# Reading the interface between a minibinder and YbeY

Our starting design is a 94-residue minibinder that lays its second helix across the target, endoribonuclease YbeY from Chlamydiota. Every structure and binding outcome here comes from computation, and nothing has been measured.

Target sequence: MKIFVKNKQKSLSLQTASVKAITRFVLEEIYSVTCDQVSIHFVSTKTMQKLHEDFFDDPSETDCISFPIDSPWDQKSPCSVLGEIFVCPNTAIKYTDLHGGDPLEETTLYIVHGLLHLLGYDDIDPKDRKEMRKQEKKCLSLVKSQGLGLSP

Starting design: RKHELFRMNDEEKRELLKKLIKRFRKIDPDDDPDYILLKSRIIFRQFAKVLKELGDESEAMEKFQEYLDDEENLDAEEAKQRMKDLIEEWEKKQ

In the middle, binder Leu38, Ile42 and Ile43 cover a hydrophobic patch formed by target Phe55, Phe67 and Phe86. Salt bridges surround it: binder Asp31, Asp34, Lys39 and Lys49 pair with target Lys50, Lys8, Asp54 and Asp70, respectively, while binder Arg41 and Arg45 share target Glu84.

All mutations are in the binder. Each design is made from, and compared with, the best so far, which we call the reference.

## 1. Positions 41 and 49

What verdict would you give p.Arg41Met with p.Lys49Leu? Very unfavourable; predicted binding falls sharply.

Binder Arg41 hydrogen-bonds to target Ser39, lies against His41 and pairs with Glu84; methionine keeps none of this. Binder Leu49 still meets target Ile69 but cannot pair with Asp70. The binder shifts, plausibly because two charged anchors are gone.

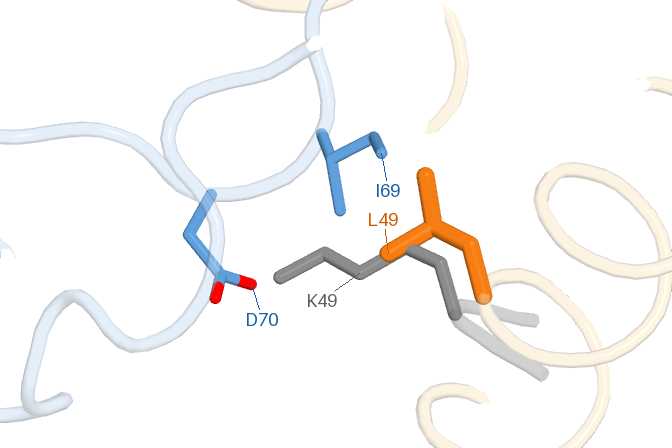
The p.Lys49Leu site, with the old side chain gray, the new one orange, and target Ile69 and Asp70 blue. The close-ups each come from a single predicted structure, whose polar contacts are dashed; the discussion ignores those that don't recur across predictions.

## 2. Positions 31, 41, 42 and 49

How should we rank p.Asp31Ile, p.Arg41Tyr, p.Ile42Leu and p.Lys49Arg together? Far below the reference in predicted binding.

The binder sits differently, with its Tyr41 against target Phe55 and positions 31, 42 and 49 without lasting partners. We cannot assign this rearrangement to any one mutation.

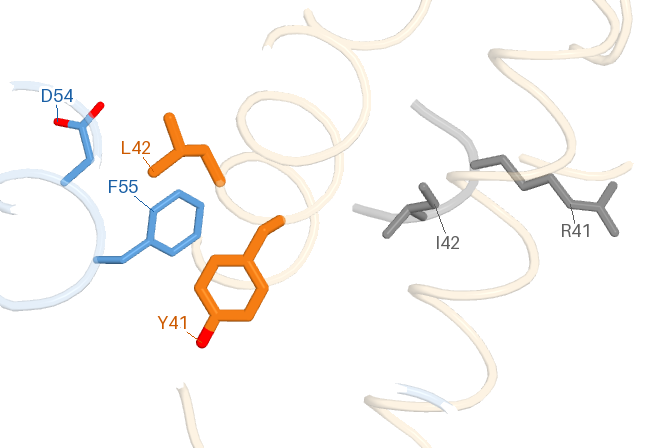
Mutations p.Arg41Tyr and p.Ile42Leu with target Asp54 and Phe55, the old binder overlaid on the new pose.

## 3. Positions 1, 34, 35 and 39

How do p.Arg1Leu, p.Asp34Leu, p.Tyr35Phe and p.Lys39Arg change affinity? They are predicted to leave it about the same.

Binder Phe35 gives up tyrosine's hydrogen bonds but still rests on target Lys50 and Leu51. Binder Arg39 preserves the salt bridge to target Asp54, while binder Leu34 trades charge pairing with target Lys8 for packing. The lost polar contacts seem replaceable here.

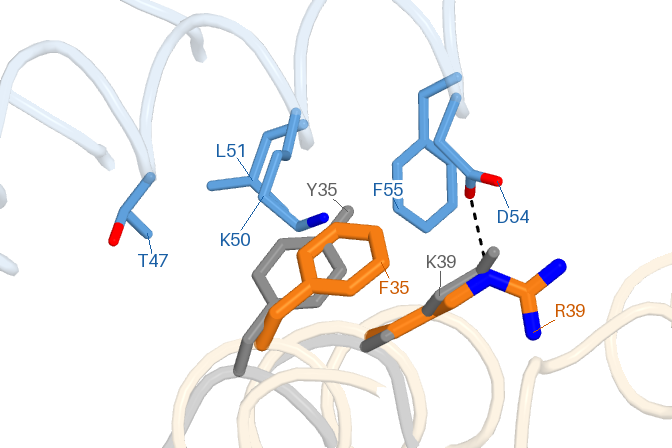
Mutations p.Tyr35Phe and p.Lys39Arg with target Lys50, Leu51, Asp54 and Phe55.

## 4. Positions 38, 42, 43 and 71

Do p.Leu38Asn, p.Ile42Leu, p.Ile43Val and p.Glu71Asp give the target a stronger partner? No, a much weaker one is predicted.

The binder shifts, and its shorter Val43 and Asp71 only graze target Phe55 and Phe4, respectively. Binder Asn38 still meets target Phe86, but an amide probably suits that greasy surface poorly.

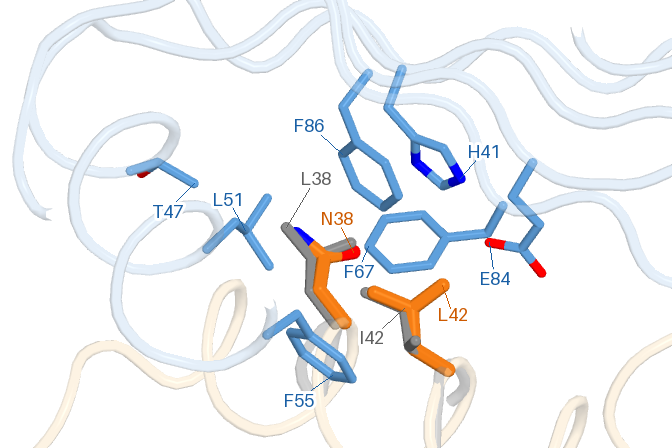
Mutations p.Ile42Leu and p.Leu38Asn with target Phe55, Phe67, Glu84 and Phe86.

## 5. Positions 2, 5, 41 and 46

Gain, loss or no change from p.Lys2Met, p.Leu5Ala, p.Arg41Ala and p.Gln46Arg? A predicted loss.

Binder Ala41 cannot reach target Ser39, His41 or Glu84, and the binder moves. The other three positions have little contact to lose, which makes the missing arginine the likeliest cause.

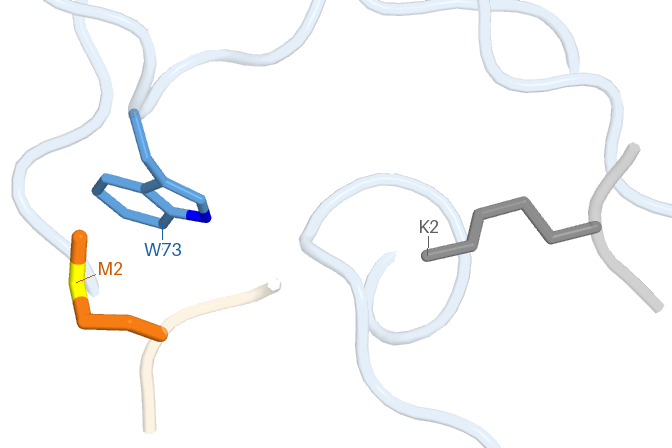
Mutation p.Lys2Met with target Trp73, the old binder overlaid on the new pose.

## 6. Positions 3 and 41

In what direction, if any, do p.His3Leu and p.Arg41Tyr move binding? Downward, in the prediction.

Binder Leu3 gains packing against target Phe56 and Phe67 and a backbone hydrogen bond to Ser66. Binder Tyr41 hydrogen-bonds to target Glu84 but offers no charge, and binder Asp34 loses its salt bridge to target Lys8. The new contacts apparently cannot cover those losses.

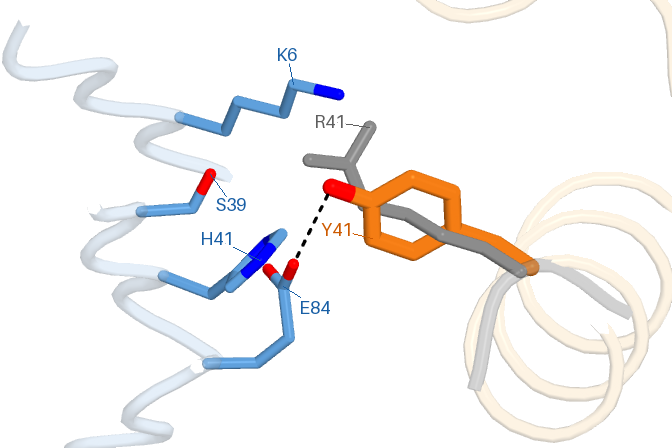
Mutation p.Arg41Tyr with target Ser39, His41 and Glu84.

## 7. Positions 1 and 71

What is your verdict on p.Arg1Gln with p.Glu71Gln? Neutral; predicted binding is essentially flat.

Binder Gln71 stays against target Phe4 and adds hydrogen bonds to target Gln37 and Ser39, while position 1 remains unengaged. Such bonds may merely replace bonds to water.

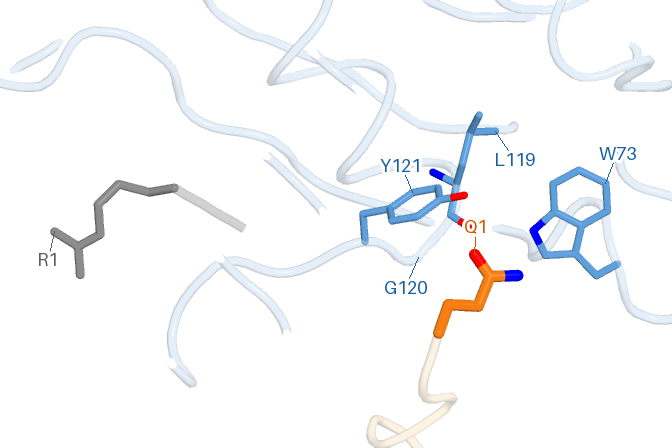
Mutation p.Arg1Gln with target Trp73, Gly120 and Tyr121, the old binder overlaid on the new pose.

## 8. Positions 5 and 31

Where does p.Leu5Glu with p.Asp31Asn rank? Far below the reference in computed binding.

Neutralising binder Asp31 removes its salt bridge to target Lys50. The binder shifts, also losing contacts with target Val81, Asp70 and Phe4. That bridge may hold the binder in register, although the new charge at position 5 could also be responsible.

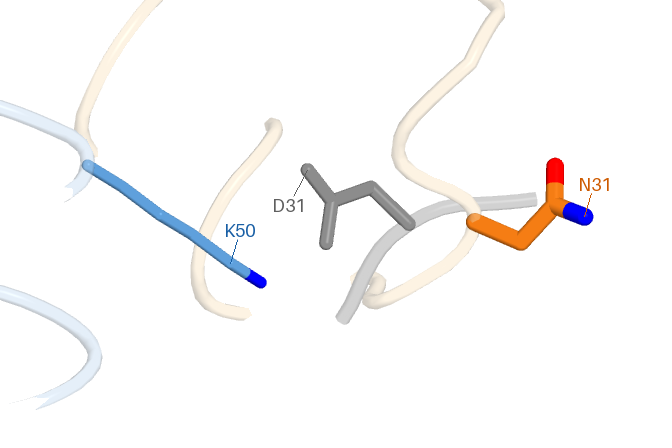
Mutation p.Asp31Asn with target Lys50.

## 9. Positions 23 and 42

What do p.Arg23Leu and p.Ile42Val do to affinity? They probably leave it unchanged, as modelled.

Binder Leu23 loses a hydrogen bond to the backbone of target Asp54 but nestles against that residue and Phe55. Binder Val42, though smaller, still reaches all three phenylalanines of the target patch, which may explain the tolerance.

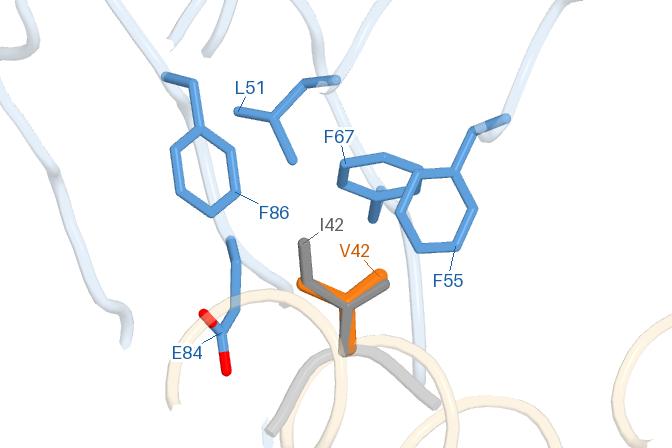
Mutation p.Ile42Val with target Phe55, Phe67 and Phe86.

## 10. Positions 2, 22, 41 and 64

Would p.Lys2Leu, p.Lys22Arg, p.Arg41Leu and p.Phe64Val make a stronger partner? No, we expect a far weaker one.

Binder Leu2 finds target Tyr121, but position 41 loses its whole network, and the displaced binder's Arg45 leaves target Ile69 and Val81. Binder Phe64 has no lasting target contact, so shrinking it might instead disturb the binder's own fold.

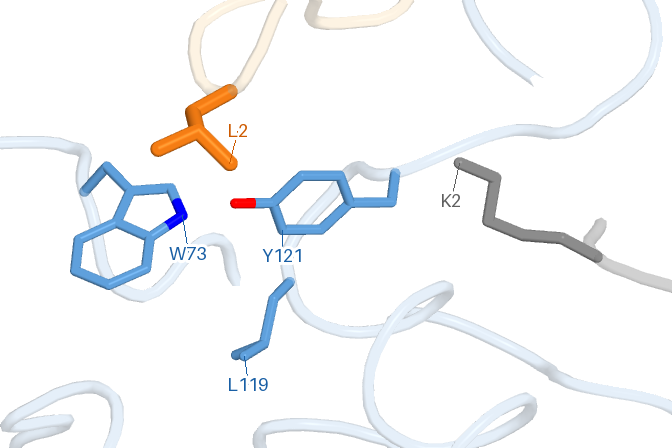
Mutation p.Lys2Leu with target Trp73, Leu119 and Tyr121, the old binder overlaid on the new pose.

## 11. Positions 34, 39, 49 and 71

Do p.Asp34Ser, p.Lys39Tyr, p.Lys49Ile and p.Glu71Leu bring gain, loss or no change? A large predicted loss.

The binder can no longer be placed reliably, so we cannot read its contacts. Three of the replaced side chains form salt bridges in the reference, to target Lys8, Asp54 and Asp70, and removing them together may be too much.

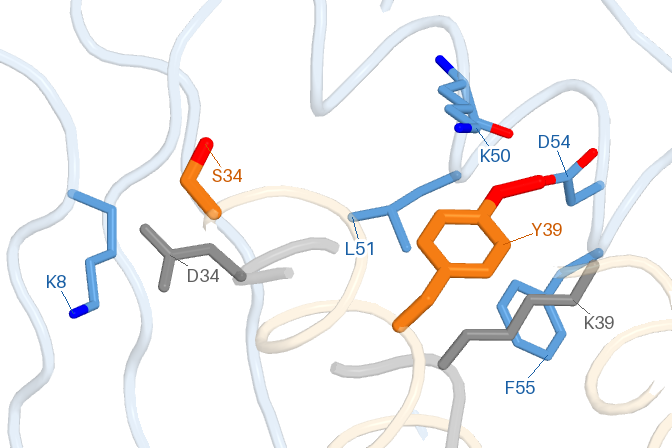
Mutations p.Lys39Tyr and p.Asp34Ser with target Lys8, Asp54 and Phe55.

## 12. Positions 3 and 23

Which way, if any, do p.His3Tyr and p.Arg23Leu move binding? Neither way; predicted binding stays about level.

Binder Tyr3 reaches target Cys64, Tyr110 and His113, and binder Leu23 keeps contact with target Phe55. The extra packing brings no evident benefit, perhaps because pinning down a loose terminus has its own cost.

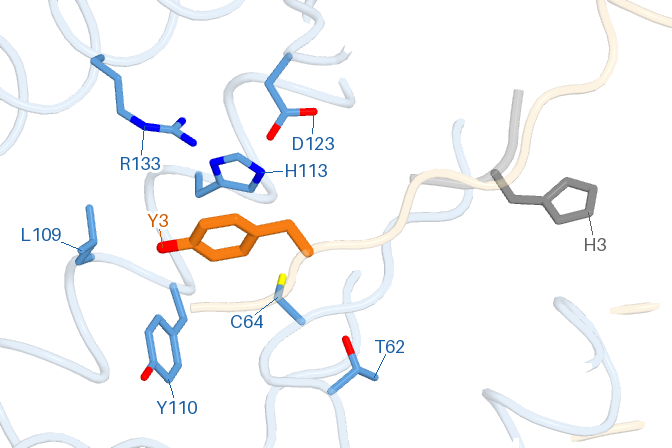
Mutation p.His3Tyr with target Cys64, Tyr110 and His113, the old binder overlaid on the new pose.

## 13. Positions 31, 38, 42 and 43

How would you judge p.Asp31Asn, p.Leu38Lys, p.Ile42Val and p.Ile43Ala? Very unfavourable; predicted binding drops steeply.

No trustworthy arrangement emerges. Judging from the reference, these mutations remove the charge facing target Lys50, put a charge beside target Phe86 and thin the packing over target Phe55. Any of these could contribute.

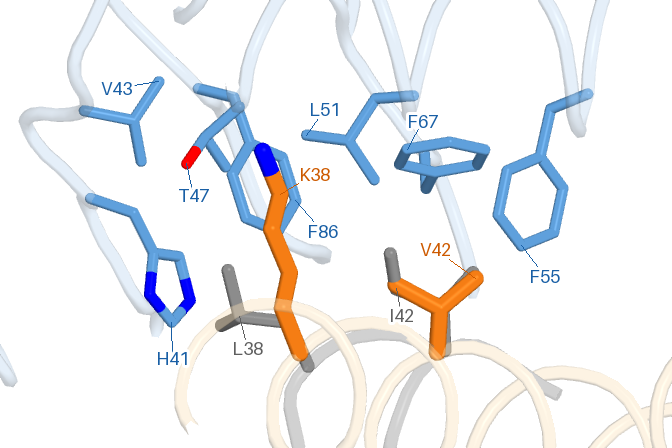
Mutations p.Ile42Val and p.Leu38Lys overlaid on the earlier pose, with target Phe55, Phe67 and Phe86.

## 14. Positions 3 and 42

Where would you place p.His3Val with p.Ile42Leu? About level with the reference in predicted binding.

Binder Leu42 keeps the target's aromatic patch covered. Binder Val3 adds contacts with target Phe56, Ser66 and Phe67, while the salt bridge to target Lys8 disappears. Leucine seems acceptable at position 42, which points suspicion at the other mutations in designs 2 and 4.

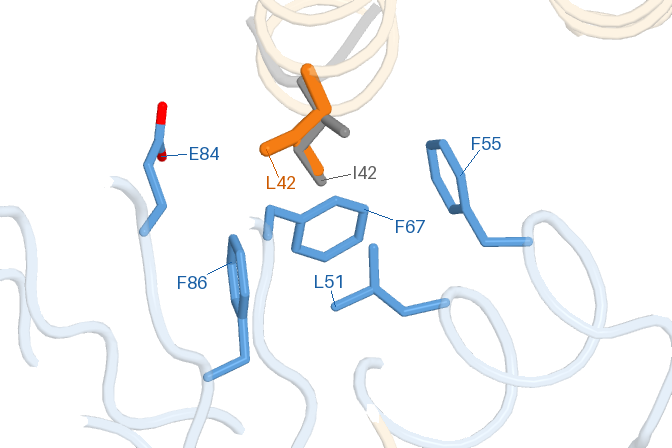
Mutation p.Ile42Leu with target Phe55, Phe67, Glu84 and Phe86.

## 15. Positions 1, 35, 38 and 39

How does affinity respond to p.Arg1Pro, p.Tyr35Phe, p.Leu38Gln and p.Lys39Glu? It is predicted to fall greatly.

Without a dependable placement, we can only infer why. Binder Glu39 would face the like charge of target Asp54, and binder Gln38 would bring a polar group to target Phe86. Binder Phe35, tolerated in design 3, is less suspect.

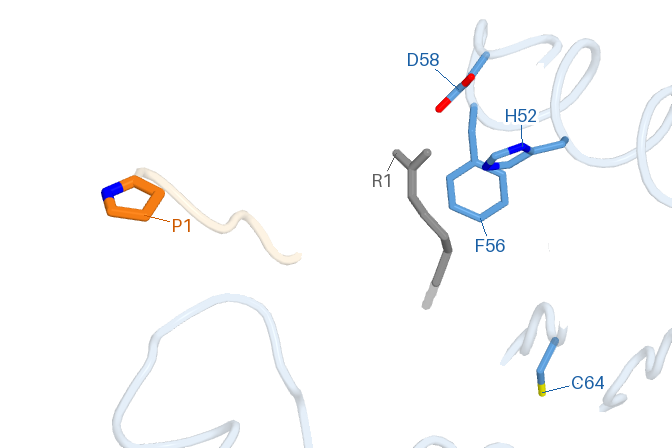
Mutation p.Arg1Pro overlaid on the earlier pose, with target His52, Phe56, Asp58 and Cys64.

## 16. Positions 1 and 42

Does p.Arg1Ser with p.Ile42Val give the target a stronger partner? Yes, a stronger one is predicted, and both mutations enter the new reference.

Binder Val42 keeps the same three aromatic partners, binder Ser1 just brushes target Gly120, and binder Lys49 adds packing against target Asp70. These small differences do not really explain the gain, especially as Val42 also appears in the neutral design 9.

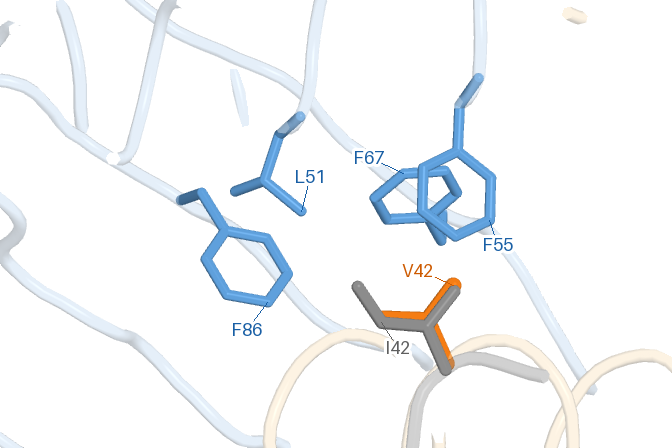
Mutation p.Ile42Val with target Leu51, Phe55, Phe67 and Phe86.

## 17. Positions 37, 38, 46 and 74

Gain, loss or no change from p.Leu37Phe, p.Leu38Phe, p.Gln46Phe and p.Leu74Asp? A predicted gain, and all four pass into the reference.

Where binder Leu38 meets only target Phe86, phenylalanine also reaches target Lys8, His41, Val43 and Leu51. Binder Phe46 turns glancing contact with target Phe67 and Ile69 into steady packing. Two idle positions join in: binder Phe37 lies against target Lys6, and binder Asp74 pairs with target Lys8. The rings probably fill the interface better, though no mutation can claim the credit alone.

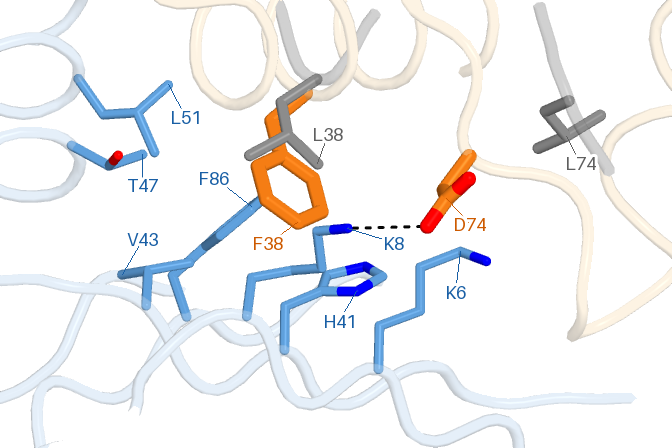
Mutations p.Leu38Phe and p.Leu74Asp with target Lys8, His41, Val43, Leu51 and Phe86.

## 18. Positions 23 and 69

In what direction, if any, do p.Arg23Leu and p.Asp69Asn take binding? Predicted binding stays roughly put, so the reference stands.

Binder Leu23 exchanges polar bonds to target Asp54 for packing, and binder Asn69 hydrogen-bonds to target Gln37. Other contacts come and go around target Lys8, and the changes appear to balance.

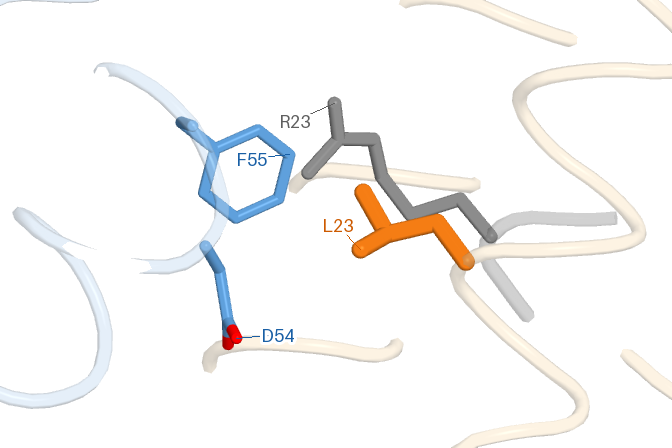
Mutation p.Arg23Leu with target Asp54 and Phe55.

## What this target wants

The best is design 17, predicted to bind far better than the start. It carries p.Arg1Ser, p.Leu37Phe, p.Leu38Phe, p.Ile42Val, p.Gln46Phe and p.Leu74Asp.

Final design: SKHELFRMNDEEKRELLKKLIKRFRKIDPDDDPDYIFFKSRVIFRFFAKVLKELGDESEAMEKFQEYLDDEENDDAEEAKQRMKDLIEEWEKKQ

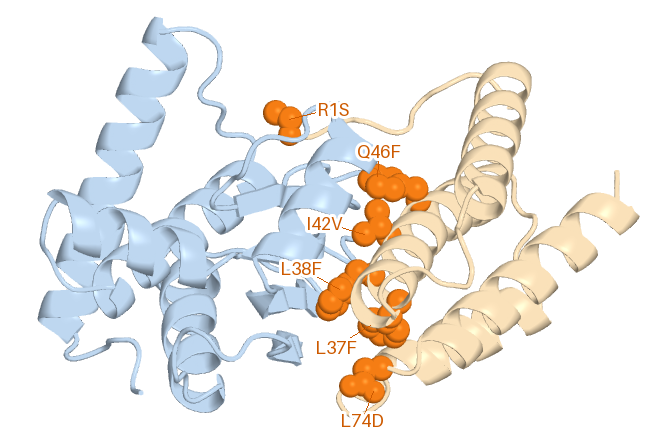
The final complex, with the target pale blue, the binder pale orange and side chains that differ from the start as orange spheres.

The predictions favour a helix with a hydrophobic centre over target Leu51, Phe55, Phe67 and Phe86. Binder position 42 accepts valine, isoleucine or leucine, and phenylalanines at 37, 38 and 46 do well as a group with aspartate at 74.

Around that centre, they favour complementary charges: binder Arg41 and Arg45 at target Glu84, positive residues at binder 39 and 49 for target Asp54 and Asp70, and binder Asp31 at target Lys50. Binder Arg45 is never mutated, so its case rests on contacts alone. Binder position 23 tolerates leucine and position 35 phenylalanine, while extra packing from position 3 shows no benefit.

The predictions argue against replacing binder Arg41 or Asp31, putting a polar side chain at 38, shrinking Ile43 or stripping several salt bridges at once. Every design that does so fares worse, although each also carries other mutations.